Scientist: The target is an FMN-binding domain-containing protein from Clostridium: MKKKIITGILTVATVLALTACGNKSAYKDGEYKATTKGHNADLTVSVKVEKGKIADIKVTEHKETDGIFDSVEEKLIPEIVKNQGTEKAEAISGATVSSNAVKEAVSKALKDAK

The starting minibinder is: SSMKEKIMRKKMFLAYLKSKGLDPNDPNDLRKAFEEAKSDKSLMKLVIKLQKALEDVDPEFFKKFHKVFEGVFG

Structure prediction before any mutation:
């Protein structure tokens, strides 16, 4: 069954193959926002999806610590875009709570894109 | 940054702690220093650079430093 598990049987039940392609193909175009709790205050992201893929992520509101959060925006966010998802993106050392807040907010926003 | 610069930054931070009567082995004293850094740009730059490099210089001190650093900043 495993031509990566989704073959002729799936002509009927895309269910099992539903998102078997994972994070690279499942998003619906649009712009999605979500808010979660950061280290210092609520943090809001905006996730733009174009042509079925994450095209851009912005942190539109936050009160995270200057000088610390810069690495989250400059390293973590590009990694999430490159990976087309948050699961493999590594938290920034020294900014673990802020990093996880961004990952959670992006994941929450992407629930609406599926 | 060179190892020599990393060591100098550790010495500057320890001198700061000593000047304030703060014990680098006491997490509460590290917290006091990090809270002060929120309003002292020179100190803030120093502690951020140490967070990035202190493990190479003094891994045991870094374990204590890092834990308190994340609790205060992120």
């Amino acid at each position: 069954m495993k031509k990566k598990i989704i073959t002729g049987i799936l002509t009927v039940a895309t269910v099992l193959a539903l998102t078997a392609c994972g994070n690279k193909s499942a998003y619906k175009d649009g712009e999605y926002k979500a808010t979660t709790k950061g280290h210092n205050a609520d943090l809001t992201v905006s996730v733009k999806v174009e042509k079925g893929k994450i095209a851009d992520i912005k942190v539109t509101e936050h009160k995270e610590t200057d000088g610390i959060f810069d690495s989250v925006e400059e390293k973590l966010i590009p990694e999430i875009v490159k990976n087309q998802g948050t699961e493999k993106a590594e938290a920034i050392s020294g900014a673990t709570v802020s990093s996880n807040a961004v990952k959670e907010a992006v994941s929450k926003a992407l629930k609406d894109a599926k | 940054s060179s190892m020599k610069e990393k060591i100098m930054r550790k010495k500057m931070f320890l001198a700061y702690l000593k000047s304030k009567g703060l014990d680098p082995n006491d997490p509460n004293d590290l917290r006091k220093a990090f809270e002060e850094a929120k309003s002292d740009k020179s100190l803030m730059k120093l502690v951020i650079k140490l967070q990035k490099a202190l493990e190479d210089v003094d891994p045991e001190f870094f374990k204590k430093f890092h834990k308190v650093f994340e609790g205060v900043f992120g």

Colleague: All structures and binding outcomes here are computed predictions, and none has been measured.

Scientist: Binder E70, in helix 4, hydrogen-bonds to target T96 and the backbone of G94 and A95, while its own backbone bonds to target H39. Suppose E70K is present. Is the binder poorer?

Colleague: Yes, it is predicted to be far poorer, with no reliable bound pose. Glutamate probably accepts hydrogen bonds from that stretch of the target, which positively charged lysine cannot do. The start remains the working design.

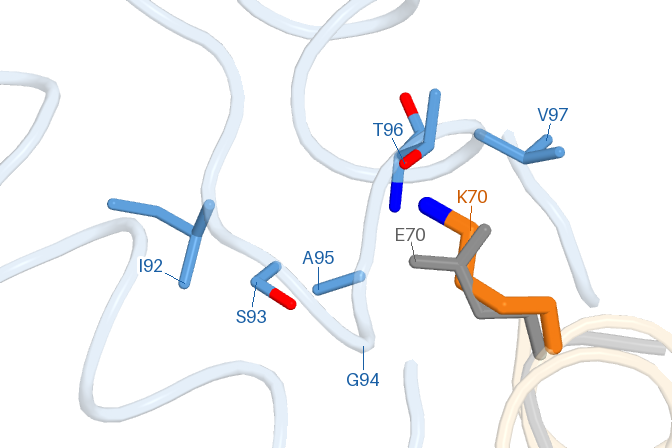
E70K overlaid on the earlier pose beside target I92 to V97, with the old side chain gray, the new one orange and target residues blue. These views use one predicted model apiece and draw its polar contacts as dashes; some don't hold up in repeat predictions, and the text doesn't count them.

Scientist: In binder helix 3, K49 has no stable target contact, while Q51 hydrogen-bonds to target S93 and rests against G94. After K49M/Q51H, does it bind more or less avidly?

Colleague: More avidly, the predictions suggest, so both replacements enter the working design. M49 also lacks a stable contact, and H51 lies against target S93 without the hydrogen bond. The ring may suit that loop, but this variant cannot separate the two replacements.

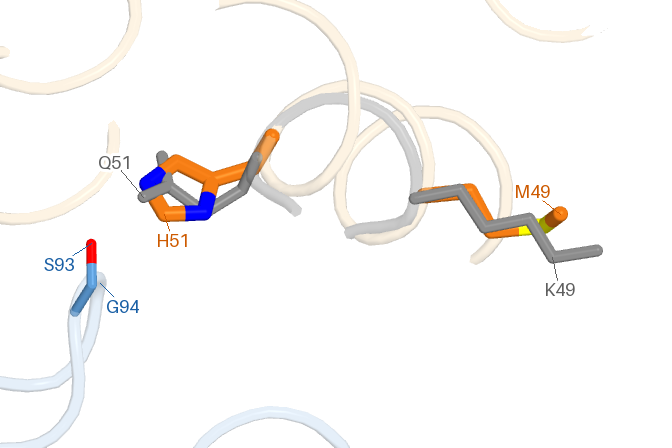
K49M/Q51H, with target S93 and G94.

Scientist: Binder F73, in helix 4, sits against target T65 and I68 and bonds to T65 through its backbone. E70 now also bonds to the backbone of target T96. Would E70S/F73N be a gain or a loss?

Colleague: A large predicted loss, leaving no dependable pose. Serine is probably too short to reach glutamate's partners, and asparagine gives up a hydrophobic ring. Either or both could be responsible.

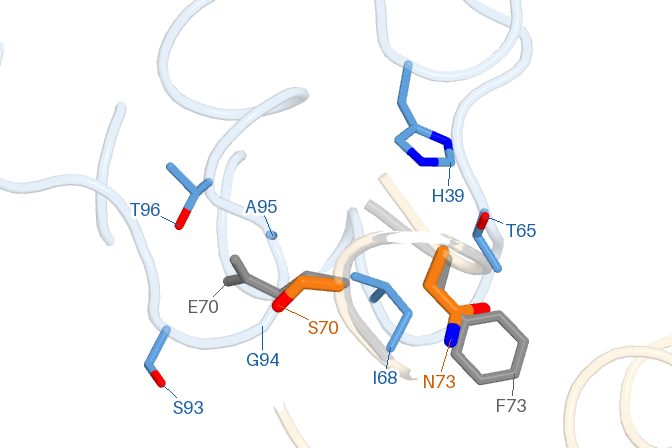
E70S/F73N overlaid on the earlier pose, with target H39, T65, I68 and S93 to T96.

Scientist: Binder G71 hydrogen-bonds through its backbone to target H39. What verdict would you give G71E?

Colleague: Favourable; predicted binding goes up, and E71 joins the working design. It makes the same backbone bond, so the contacts don't explain the gain. Replacing flexible glycine may steady helix 4.

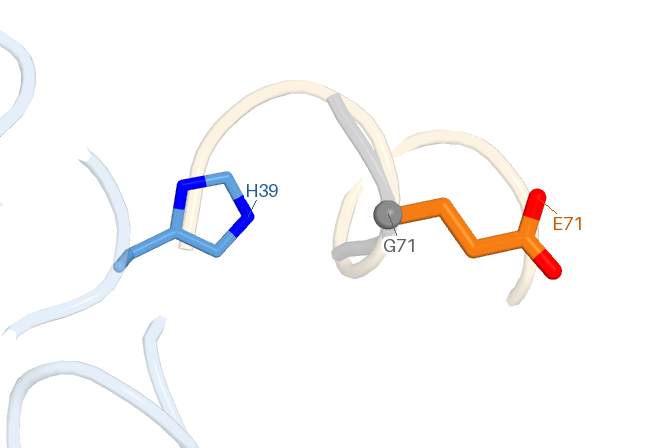
G71E, with target H39.

Scientist: Describe the change in predicted affinity from F73H, which alters the binder's ring against target T65 and I68.

Colleague: Predicted affinity falls sharply. H73 keeps both contacts and the backbone bond, so no lost contact accounts for it. A smaller, more polar ring may be a poor partner for the target's hydrophobic I68.

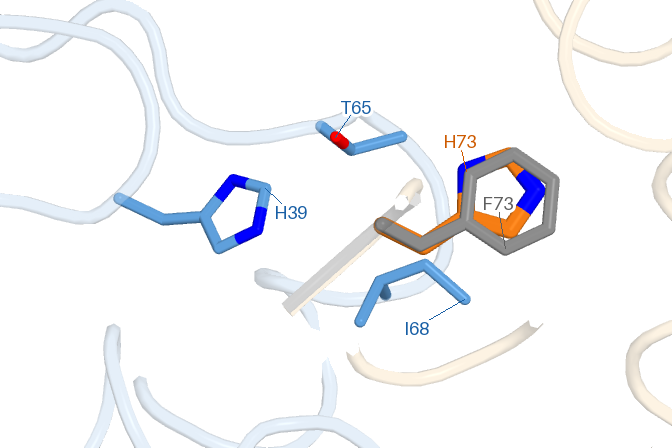
F73H, with target H39, T65 and I68.

Scientist: Binder H66, in helix 4, only grazes target S93 and G94, while F73 leans on T65 and I68. Does H66S/F73Y make a better or a worse binder?

Colleague: A worse one, as modelled. S66 has no lasting target contact, and Y73 retains phenylalanine's contacts. Tyrosine's hydroxyl may be unwelcome there, or serine may weaken the helix; the pair leaves this open.

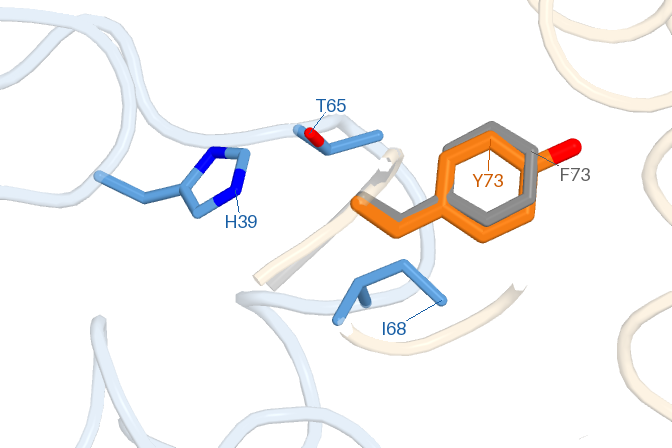
F73Y, with target H39, T65 and I68.

Scientist: Binder F69, also in helix 4, touches target G94 and shares I68 with F73. Suppose F69W/F73Y is present. Does binding suffer?

Colleague: Yes, it is expected to weaken. W69 adds a hydrogen bond to the backbone of target G94, and binder G74 gains one to S98. However, Y73 loses the backbone bond to target T65, H51 its contact with S93, and E70 its bond to A95. The larger rings may shift the binder out of place.

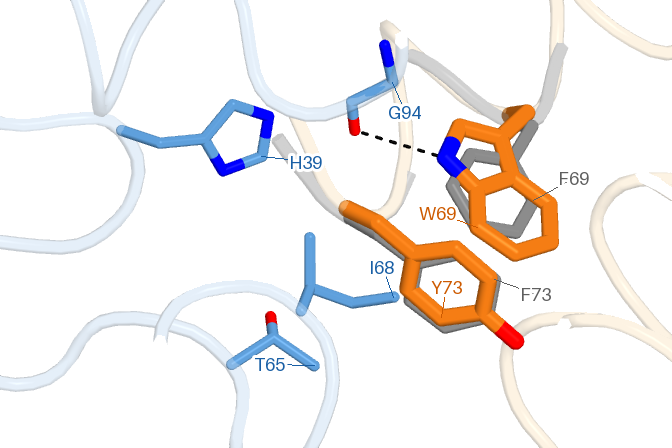
F69W/F73Y, with target H39, T65, I68 and G94.

Scientist: With M49, H51 and E71 in place, binder E70 still bonds to target G94, A95 and T96. After E70K in this background, is binding more or less avid?

Colleague: Far less avid in the prediction, again without a credible pose. The gains elsewhere apparently cannot compensate for swapping this carboxylate for a positive charge.

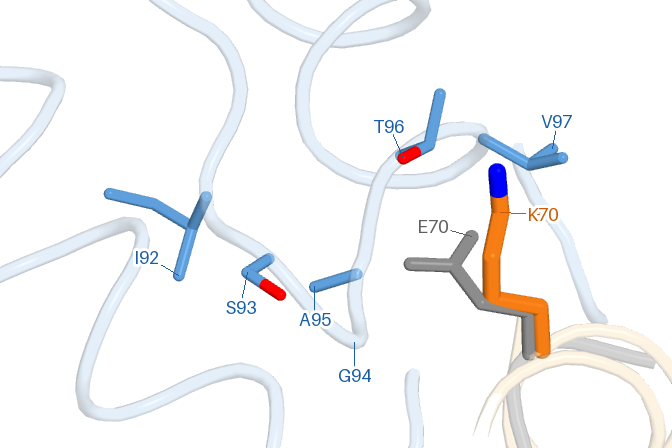
E70K overlaid on the earlier pose, with target I92 to V97.

Scientist: Binder H51 rests on target S93. Would the reversal H51Q be a gain or a loss?

Colleague: A computed loss, although Q51 recovers its hydrogen bond to target S93 and its contact with G94. Since M49 stays, histidine itself appears to help. Its fit may be worth more than a hydrogen bond that water could also supply.

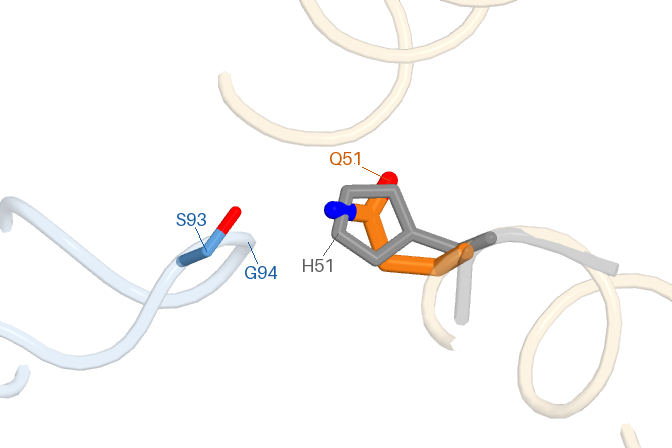
H51Q, with target S93 and G94.

Scientist: G74, the binder's C-terminal residue, makes backbone-to-backbone hydrogen bonds with target T96, V97 and S98. What is your verdict on G74S?

Colleague: Unfavourable; predicted binding drops steeply, and no trustworthy pose emerges. Nestling against the start of that target helix probably requires glycine's small size or backbone freedom.

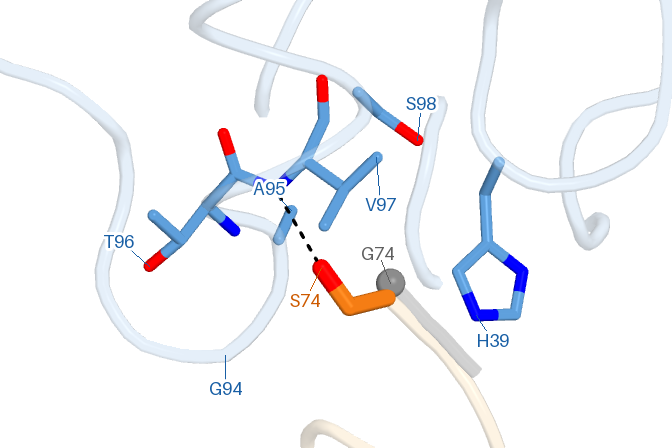
G74S, with target H39 and G94 to S98.

Scientist: Binder H66 brushes target S93 and G94, and E70 bonds along G94 to T96. How does predicted affinity change with H66Q/E70S?

Colleague: Predicted affinity falls a long way, and the binder cannot be placed with confidence. Losing glutamate's bonds is the likelier cause, though neither replacement is isolated.

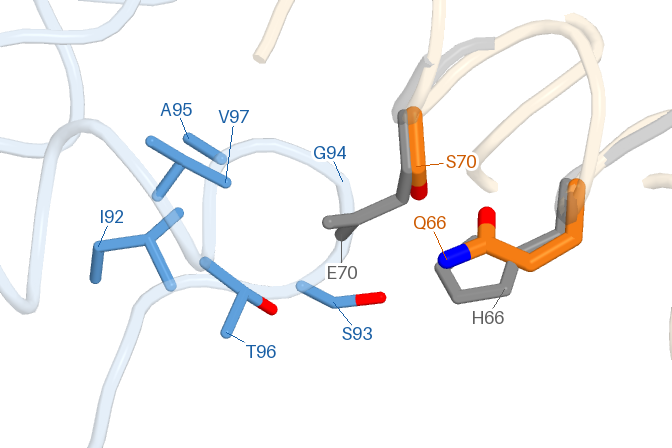
H66Q/E70S, with target I92 to V97.

Scientist: Besides hydrogen bonding, binder E70 presses against target G94 and T96. Does E70L make the binder better or worse?

Colleague: Much worse by prediction, with no settled pose. Leucine offers surface for packing, but its side chain cannot hydrogen-bond and would probably leave the target's backbone groups unsatisfied.

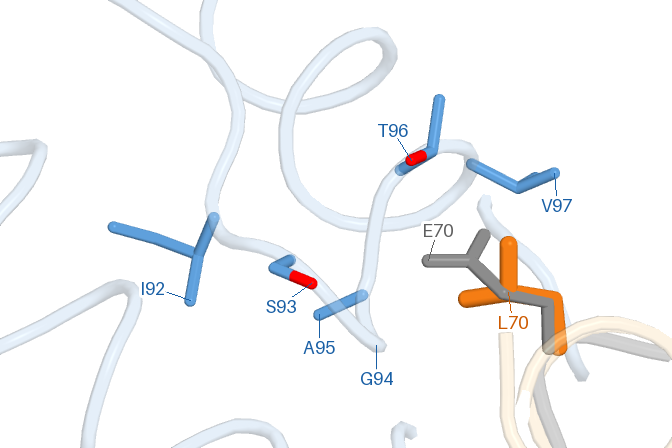
E70L overlaid on the earlier pose, with target I92 to V97.

Scientist: Suppose E70Y replaces that glutamate, bonded to target G94, A95 and T96. Is the binder poorer?

Colleague: Yes, far poorer as computed, and its pose is uncertain. Tyrosine can hydrogen-bond, but one neutral hydroxyl on a bulky ring seems no substitute for a carboxylate's two oxygens.

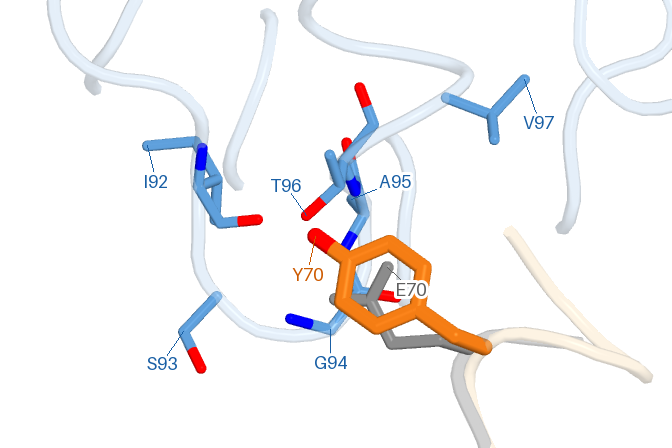
E70Y overlaid on the earlier pose, with target I92 to V97.

Scientist: After E70F, at the same position against target G94 to T96, does the binder hold on more or less avidly?

Colleague: Much less avidly, the modelling suggests, with no convincing pose. Phenylalanine presumably crowds a polar site while replacing none of the side-chain hydrogen bonds.

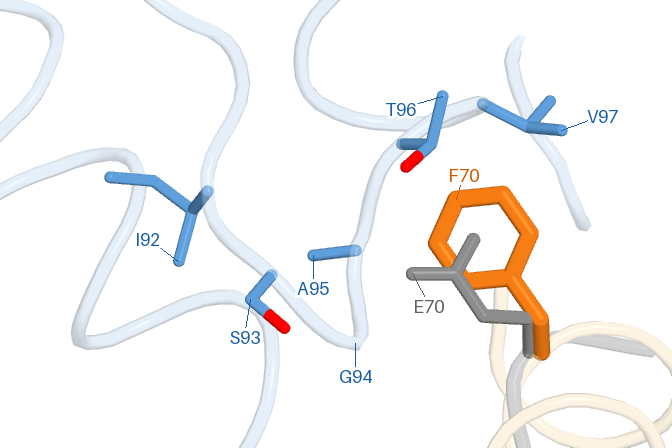
E70F overlaid on the earlier pose, with target I92 to V97.

Scientist: Binder F69 lies against target I68 and G94. Would F69W alone be a gain or a loss?

Colleague: A large predicted loss. W69 keeps those contacts and bonds to the backbone of target G94, but binder H51 leaves S93, and E70 loses its bonds to target H39 and A95. The extra bulk seems to disturb neighbouring contacts. Why the loss is milder alongside F73Y is unclear from the contacts.

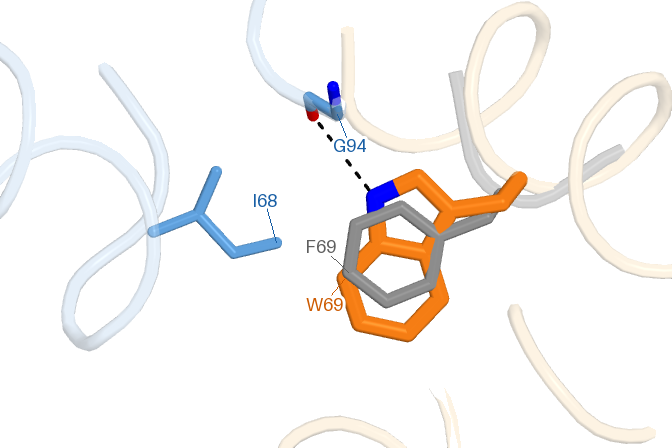
F69W, with target I68 and G94.

Scientist: Binder E71 bonds to target H39 through its backbone. What verdict does E71D get?

Colleague: Neutral; predicted binding is about flat, and the working design keeps E71. D71 makes the same bond, which probably depends little on side-chain length. Since aspartate favours helices less, the advantage over glycine may also involve their shared negative charge.

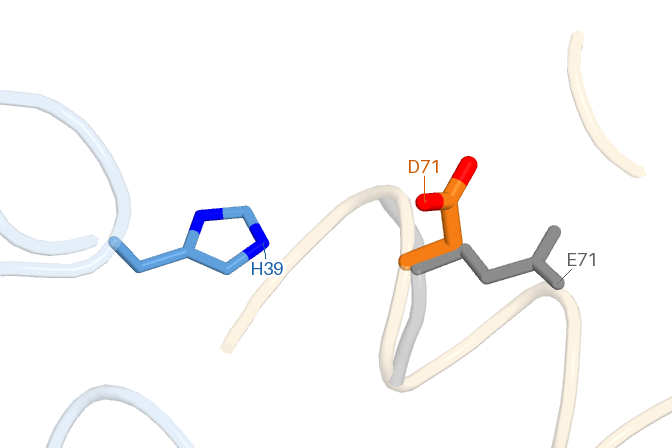
E71D, with target H39.

Scientist: Describe how predicted affinity responds to E70I, replacing the binder's carboxylate beside target G94, A95 and T96.

Colleague: Predicted affinity plunges, and no reliable pose remains. Branched, nonpolar isoleucine likely cannot stand in for glutamate's hydrogen bonds.

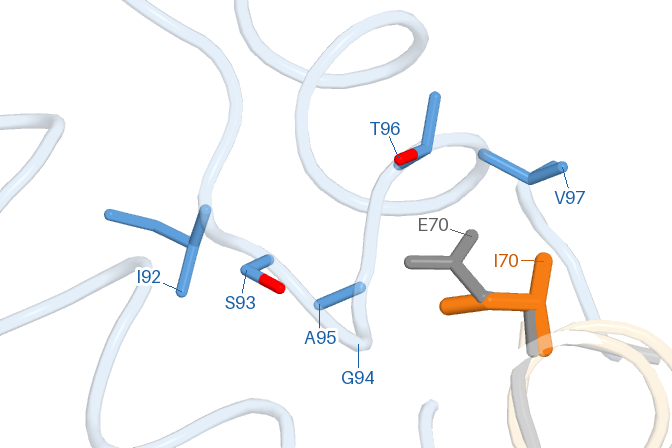
E70I overlaid on the earlier pose, with target I92 to V97.

Scientist: Which design is best overall?

Colleague: The one carrying K49M/Q51H/G71E, with a confidently modelled interface and far better predicted binding than the start: SSMKEKIMRKKMFLAYLKSKGLDPNDPNDLRKAFEEAKSDKSLMKLVIMLHKALEDVDPEFFKKFHKVFEEVFG

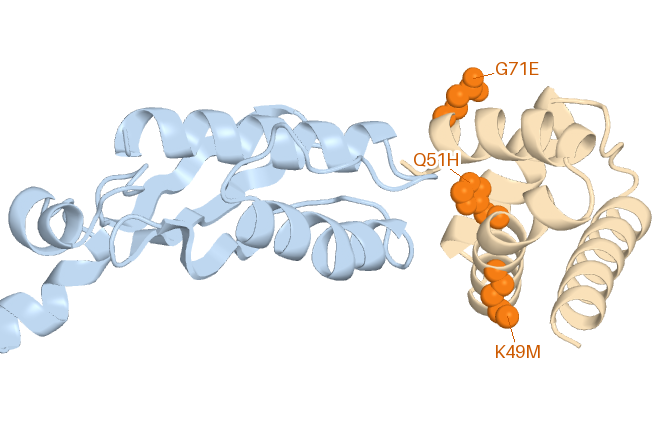
The whole final complex, with the target pale blue, the binder pale orange and the K49M/Q51H/G71E side chains as orange spheres.

Scientist: What does this target want from a binder?

Colleague: The predictions favour two anchors on target G94 to S98: glutamate at binder position 70, accepting several hydrogen bonds, and glycine at 74, bonding through its backbone. They also favour hydrophobic cover for target I68, supplied by binder F69, F73 and I48, although I48 is never varied. Histidine beats glutamine at binder position 51, beside target S93, and either acidic residue serves at 71, whose backbone meets target H39.

They argue against positive, nonpolar or aromatic residues at binder position 70, even a small serine at 74, tryptophan at 69 and more polar side chains at 73. An added hydrogen bond is not favoured when it comes at the expense of the surrounding fit.